Engineer: The target is the OCT domain of the probable chloroplast GTP-binding protein OBGC1 from japonica rice: ERRAPMNEFEIFHDKGTNTWNVVGAGIERFVQMTNWQYSESLKRFQHALEACGVNKTLIKRGVKEGDTVVVGEMEMVWTD

The starting nanobody is: QVQLVESGGGSVQAGGSLRLSCAASGSTFSIYNMGWYRQAPGKQRELVAAIESDGSTDYADFVKGRFTISRDNAKNTVYLQMNSLKPEDTAVYYCKAVYTSPDSRLAILLYWGQGTQVTVSS

Computed backbone of the complex, before any changes:
């Protein structure tokens, strides 16, 4: 069974709530496997999103300081 | 996952005091930025007080020195001491933990608590 890579994601923007939804099977699997109680895992998760192009895509789409970014079931906040 | 459990809410007469507690699970509490928010019926959730991992604090203007946020990293707990309570402080109070890093544009919202009711009568 092929596992979807993290760089296969889509981003949906809800302008009404300024919420960006990042959807991808690989990303969602990584969220499930991350140990949220361990700081090195949190840093690795942040870096993995940037490495797979999520940050770059958000910037191109016009994300602003303070916007909500939902990745799997995890809520994140964009900071400049 | 990080879990946050709020406690200390209740009913009090105007002018009274309450101390809210928010206990966090996990070994990395000291790296979290912590905050208290409140939501009254029909209103949006609003920041009350925040304390960063380095101990820096910030308060909403409506607090006007009546509330104090503090943290005890040894107990994985953040507190909100609320003095001189007014009826307009009636709300559900929520604890929030956020992980930030200077190396990332995406801060992680680790958890909202389930909330604790504060009711201030006349």
């Amino acid at each position: 069974e092929r596992r979807a890579p993290m760089n296969e994601f889509e981003i949906f923007h809800d302008k009404g709530t300024n919420t960006w939804n990042v959807v991808g099977a690989g990303i969602e699997r990584f969220v499930q496997m991350t140990n949220w109680q361990y700081s090195e895992s949190l840093k690795r998760f942040q870096h993995a999103l940037e490495a797979c192009g999520v940050n770059k895509t958000l910037i191109k789409r016009g994300v602003k300081e303070g916007d909500t970014v939902v990745v799997g079931e995890m809520e994140m906040v964009w900071t400049d | 996952q990080v879990q946050l459990v709020e406690s200390g809410g209740g009913s009090v007469q105007a002018g009274g005091s309450l101390r809210l507690s928010c206990a966090a699970s996990g070994s990395t509490f000291s790296i979290y930025n912590m905050g208290w928010y409140r939501q009254a019926p029909g209103k949006q959730r609003e920041l009350v007080a925040a304390i960063e991992s380095d101990g820096s604090t910030d308060y909403a203007d409506f607090v006007k020195g009546r509330f104090t946020i503090s943290r005890d990293n040894a107990k994985n707990t953040v507190y909100l001491q609320m003095n001189s309570l007014k009826p307009e402080d009636t709300a559900v109070y929520y604890c929030k933990a956020v992980y930030t890093s200077p190396d990332s544009r995406l801060a992680i919202l680790l958890y909202w608590g389930q909330g604790t009711q504060v009711t201030v009568s006349s």

Numbering each chain sequentially, how does it sit?

Analyst: Its CDR3 pairs backbones with target Glu75, Val77 and Thr79. Binder Leu106 and Ile108 lie between that strand and the helix bearing target Leu42, Gln46 and Leu49, while Arg105 forms a salt bridge with target Asp80. CDR1 meets target Gln37 to Ser39. All structures and binding effects here are computed estimates, untested by experiment.

Engineer: What does Leu106Phe do in CDR3?

Analyst: It is predicted to diminish binding. Leucine nestles among target Leu49, Val69, Met76 and Trp78. The ring may fit this hydrophobic pocket poorly, though the variant has no reliable pose.

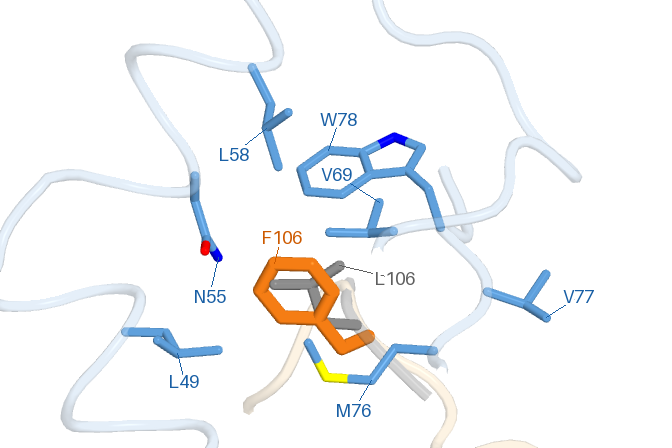
Leu106Phe near target Leu49, Met76 and Trp78, with the old side chain gray, the new orange and target residues blue. Dashes in these pictures mark polar contacts in a single prediction; a bond that most other predictions lack is treated as absent in the text.

Engineer: And Gly26Thr in CDR1, with Asp103Arg and Leu109Lys in CDR3?

Analyst: That variant is predicted to bind worse. Gly26 and Asp103 only graze the target, whereas Leu109 pairs with target Glu75. The new pose is uncertain, and no single replacement can be blamed.

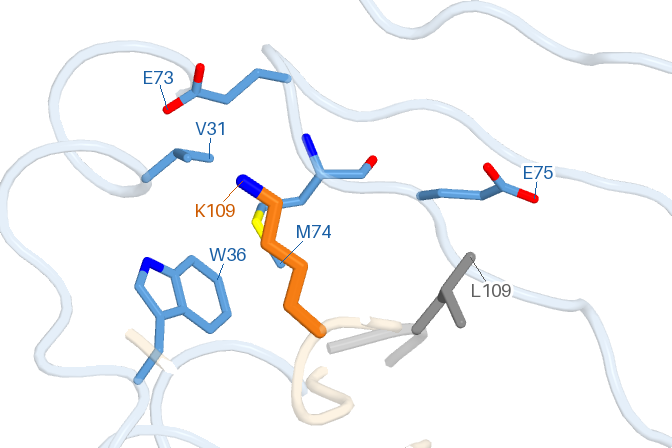
Leu109Lys, overlaid on the earlier pose, near target Met74 and Glu75.

Engineer: What about Ser101Asn in CDR3?

Analyst: It is predicted to boost binding greatly and becomes the current lead. Serine hardly reaches target Gln46; the longer asparagine rests against it and hydrogen-bonds to it, plausibly steadying the loop. This lead also models with part of CDR3 shifted by one residue, so Leu109 faces the helix and Leu110 pairs with target Glu75.

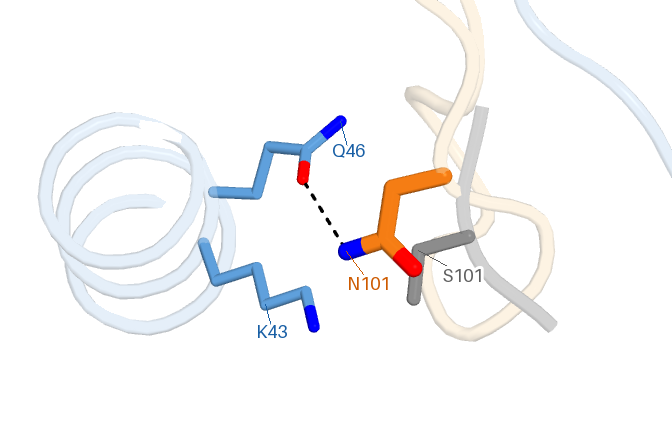
Ser101Asn beside target Lys43 and Gln46.

Engineer: How does the trial of Ser27Asn, Tyr99Gly and Ser104Thr go?

Analyst: The variant is predicted to bind far worse, with no dependable pose. The original residues touch target Gln37, Ser39 with Leu42, and Gln46, respectively. Losing the tyrosine ring could uncover Leu42, but that effect isn't isolated.

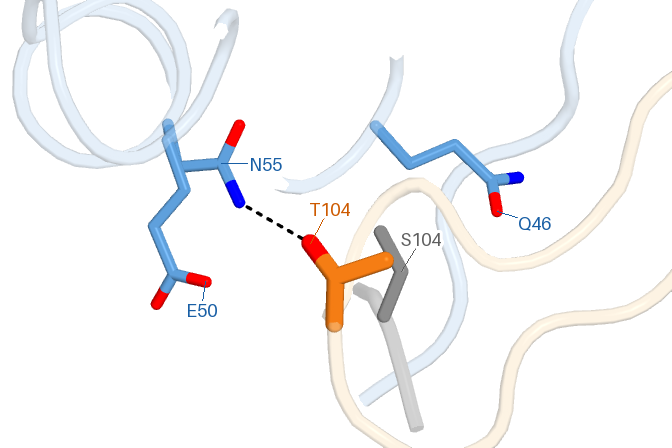
Ser104Thr near target Gln46, Glu50 and Asn55.

Engineer: What follows from Tyr32Ala in CDR1?

Analyst: This is predicted to diminish binding sharply. Tyrosine hydrogen-bonds to the backbone of target Trp36, while alanine makes no lasting contact. Binder Gln1 and Ile31 lose contacts too, suggesting that the tyrosine anchors this edge.

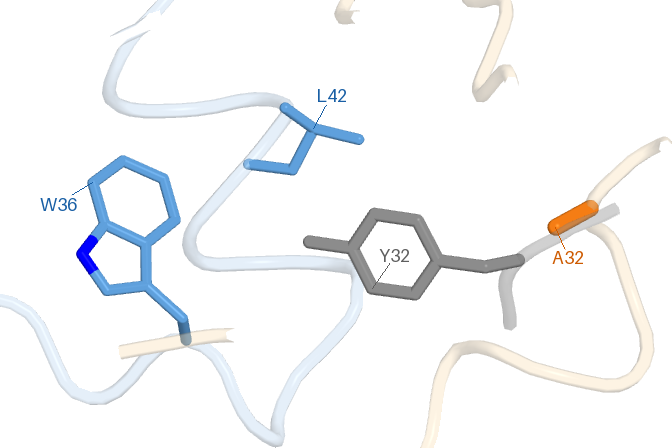
Tyr32Ala near target Trp36 and Leu42.

Engineer: Suppose Asn101Asp, Leu106Phe and Leu110Ile come together?

Analyst: They are predicted to diminish binding severely. The originals engage target Gln46, the pocket and Glu75, respectively. Aspartate lacks asparagine's hydrogen-bond donor, and the ring may suit the pocket poorly, but the placement is too uncertain to confirm either.

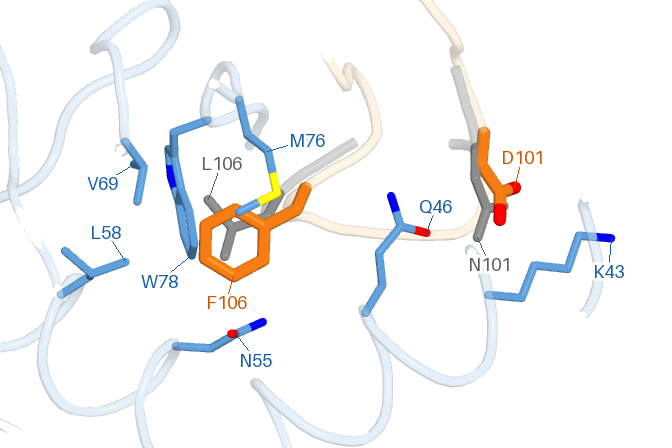
Leu106Phe and Asn101Asp near target Lys43, Gln46, Met76 and Trp78.

Engineer: And Phe29Tyr, Ala107Ser and Ile108Glu?

Analyst: This combination is predicted to bind better, and all three enter the current lead. CDR1 position 29 has no stable target contact either way. Ser107 replaces alanine's packing against target Thr79 with a hydrogen bond. Glu108 no longer touches Thr79 but still lies against Val77, and both positions keep their backbone bonds to Val77. Polar groups seem acceptable here, though credit can't be divided.

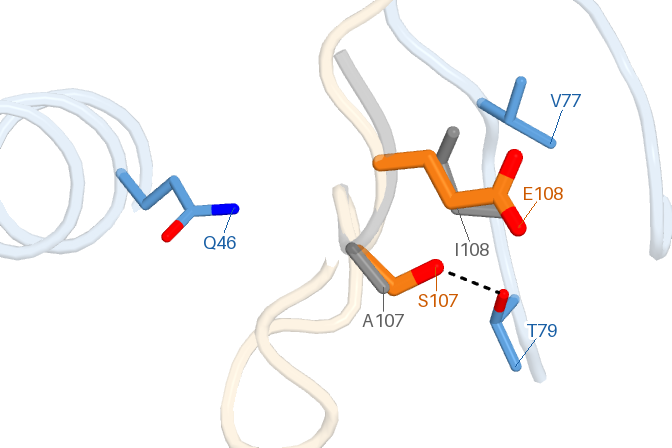
Ile108Glu and Ala107Ser beside target Val77 and Thr79.

Engineer: What does Tyr99Phe do in CDR3?

Analyst: Predicted binding is essentially unchanged, so tyrosine stays. Phenylalanine still covers target Ser39 and Leu42 and adds Lys43, suggesting the hydroxyl is dispensable.

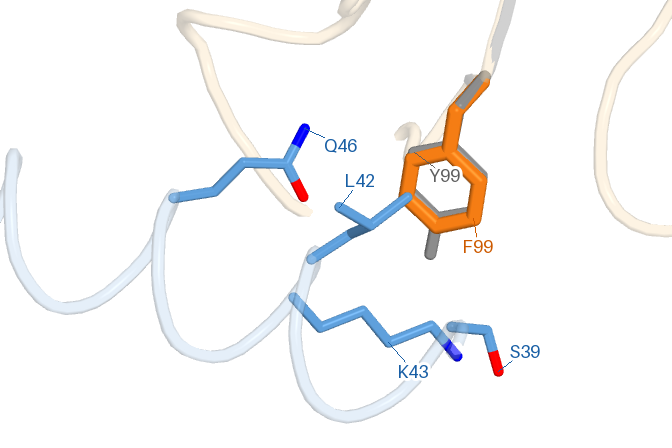
Tyr99Phe beside target Ser39, Leu42 and Lys43.

Engineer: How about Ile31Thr, Arg105Gly and Tyr111Leu?

Analyst: The result is predicted to bind much worse. Thr31 gives up isoleucine's hold on target Gln37 to Ser39. Gly105 keeps backbone pairing with target Thr79 but loses the Asp80 salt bridge and Trp78 packing. Leu111 only brushes target Met74, where tyrosine rests. Any of these losses could contribute.

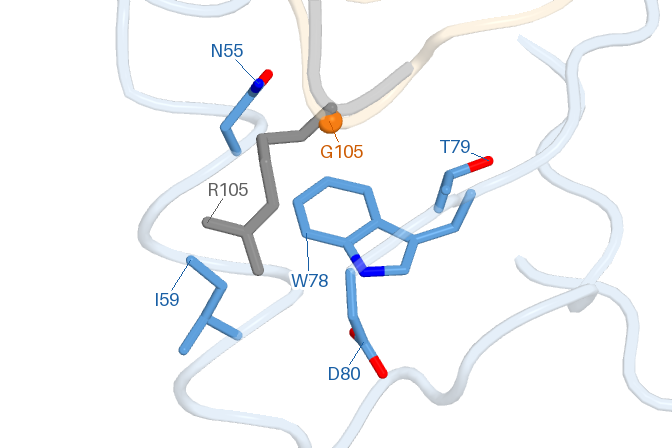
Arg105Gly near target Trp78, Thr79 and Asp80.

Engineer: What happens with Ser27Gly in CDR1?

Analyst: It is predicted to leave binding about level, and serine remains. Both residues merely skim target Gln37, so little seems at stake.

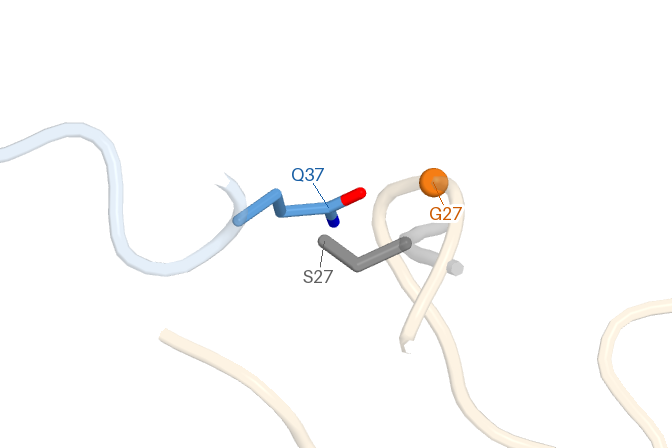
Ser27Gly near target Gln37.

Engineer: And the trial of Tyr99Asp, Leu106Val and Leu110Ala?

Analyst: It is predicted to diminish binding substantially, and yields no trustworthy pose. Aspartate would put charge beside target Leu42, valine might underfill the pocket, and alanine would offer target Glu75 less surface. These possibilities can't be separated.

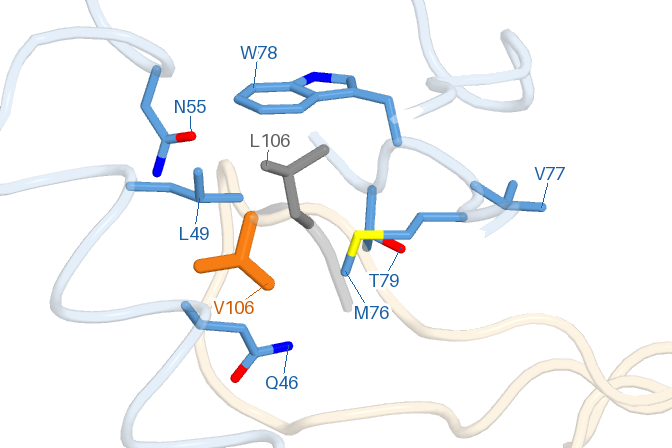
Leu106Val near target Leu49, Met76 and Trp78.

Engineer: What about Leu109Ile in CDR3?

Analyst: That replacement is predicted to boost binding and joins the current lead. Both side chains contact target Trp36, Gln46 and Met76, but isoleucine trades Phe45 for Leu42. Its branching near the backbone may suit this groove and the extended strand.

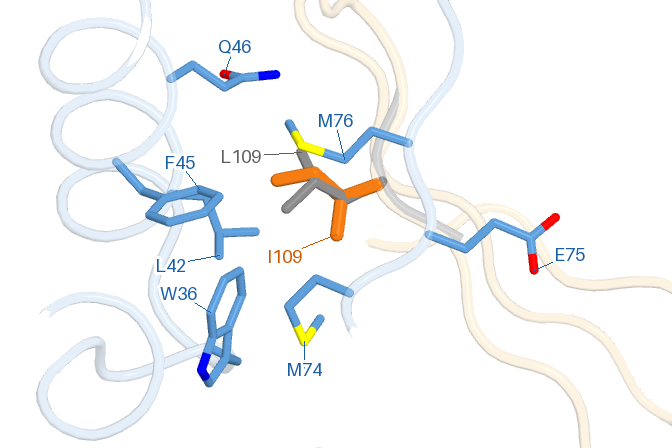
Leu109Ile among target Trp36, Leu42, Phe45 and Met76.

Engineer: And next door, Leu110Val?

Analyst: Predicted binding holds about steady, so leucine is kept. Valine preserves both the backbone bond and the packing with target Glu75, so the extra length appears unimportant.

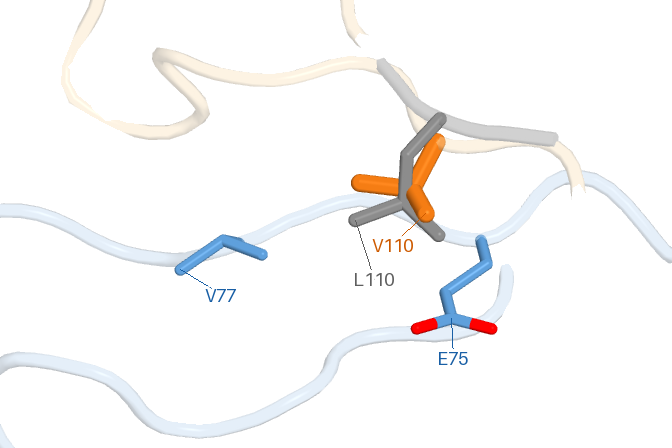
Leu110Val beside target Glu75 and Val77.

Engineer: How does Asn101Leu fare?

Analyst: It is predicted to bind worse. Leucine touches target Leu42, Lys43 and Gln46 but cannot make the hydrogen bond to Gln46, and binder Ser104 loses that neighbor too. The polar bond seems worth more than broader packing.

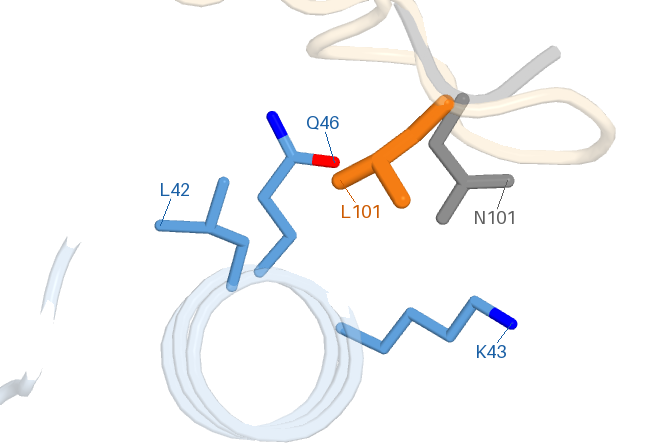
Asn101Leu beside target Leu42, Lys43 and Gln46.

Engineer: What about Ile31Gln in CDR1?

Analyst: The replacement is predicted to diminish binding. Isoleucine sits against target Tyr38 and Ser39, whereas glutamine scarcely meets Ser39. Binder Tyr32 also loses its bond to target Trp36, so the nonpolar side chain may help seat CDR1.

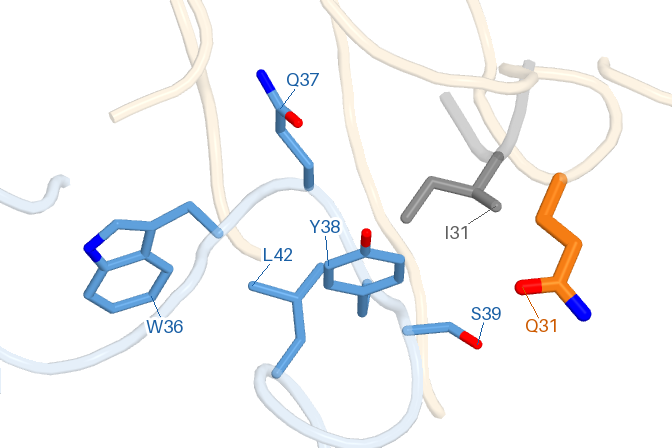
Ile31Gln near target Trp36, Tyr38 and Ser39.

Engineer: What does Leu106Phe do on the current lead?

Analyst: It is predicted to bind worse here too. The ring keeps leucine's pocket partners and adds packing on target Gln46 and Asn55. However, binder Ile31, Ile109 and Tyr111 lose touch with target Ser39, Trp36 and Met74, respectively. The bulk may disturb the wider fit.

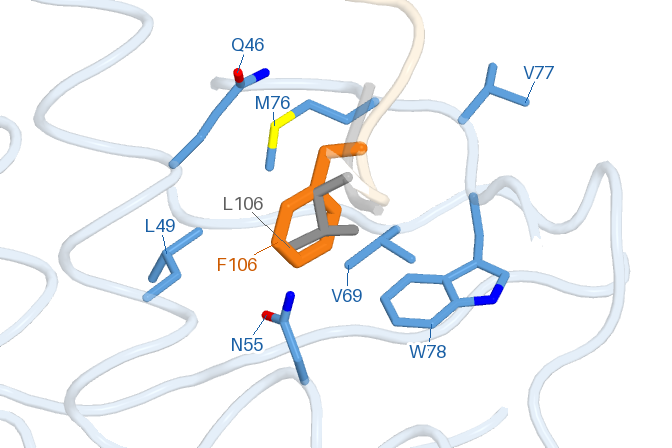
Leu106Phe among target Gln46, Leu49, Asn55 and Trp78.

Engineer: Which design comes out best?

Analyst: The one carrying Phe29Tyr, Ser101Asn, Ala107Ser, Ile108Glu and Leu109Ile. It is predicted to bind far better than the start, with a confidently modeled interface: QVQLVESGGGSVQAGGSLRLSCAASGSTYSIYNMGWYRQAPGKQRELVAAIESDGSTDYADFVKGRFTISRDNAKNTVYLQMNSLKPEDTAVYYCKAVYTNPDSRLSEILYWGQGTQVTVSS

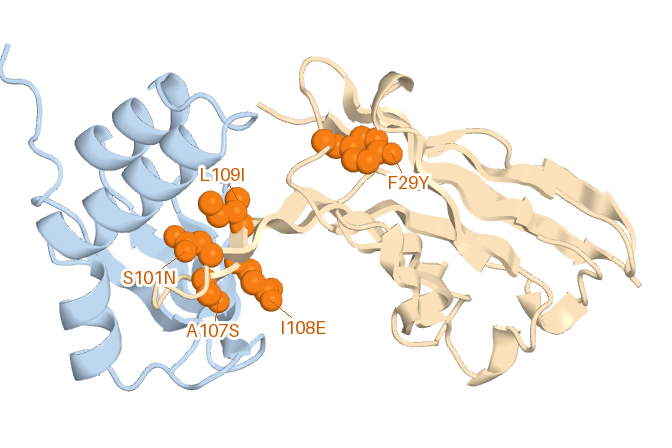
The final complex, target pale blue and binder pale orange, with side chains differing from the start as orange spheres.

Engineer: So what does this target want?

Analyst: The predictions favor a CDR3 paired along target Glu75 to Thr79, with aliphatic side chains facing the helix: leucine at binder position 106 and isoleucine at 109. They favor Asn101 hydrogen-bonding to target Gln46, Tyr32 bonding to the Trp36 backbone, and nonpolar Ile31 against Tyr38 and Ser39.

On the binder, either tyrosine or phenylalanine serves at 99, and leucine or valine at 110. Polar Ser107 and Glu108, and Arg105 facing target Asp80, look worth keeping, though none is tested alone. The predictions argue against phenylalanine at 106, serine or leucine at 101, alanine at 32 and glutamine at 31.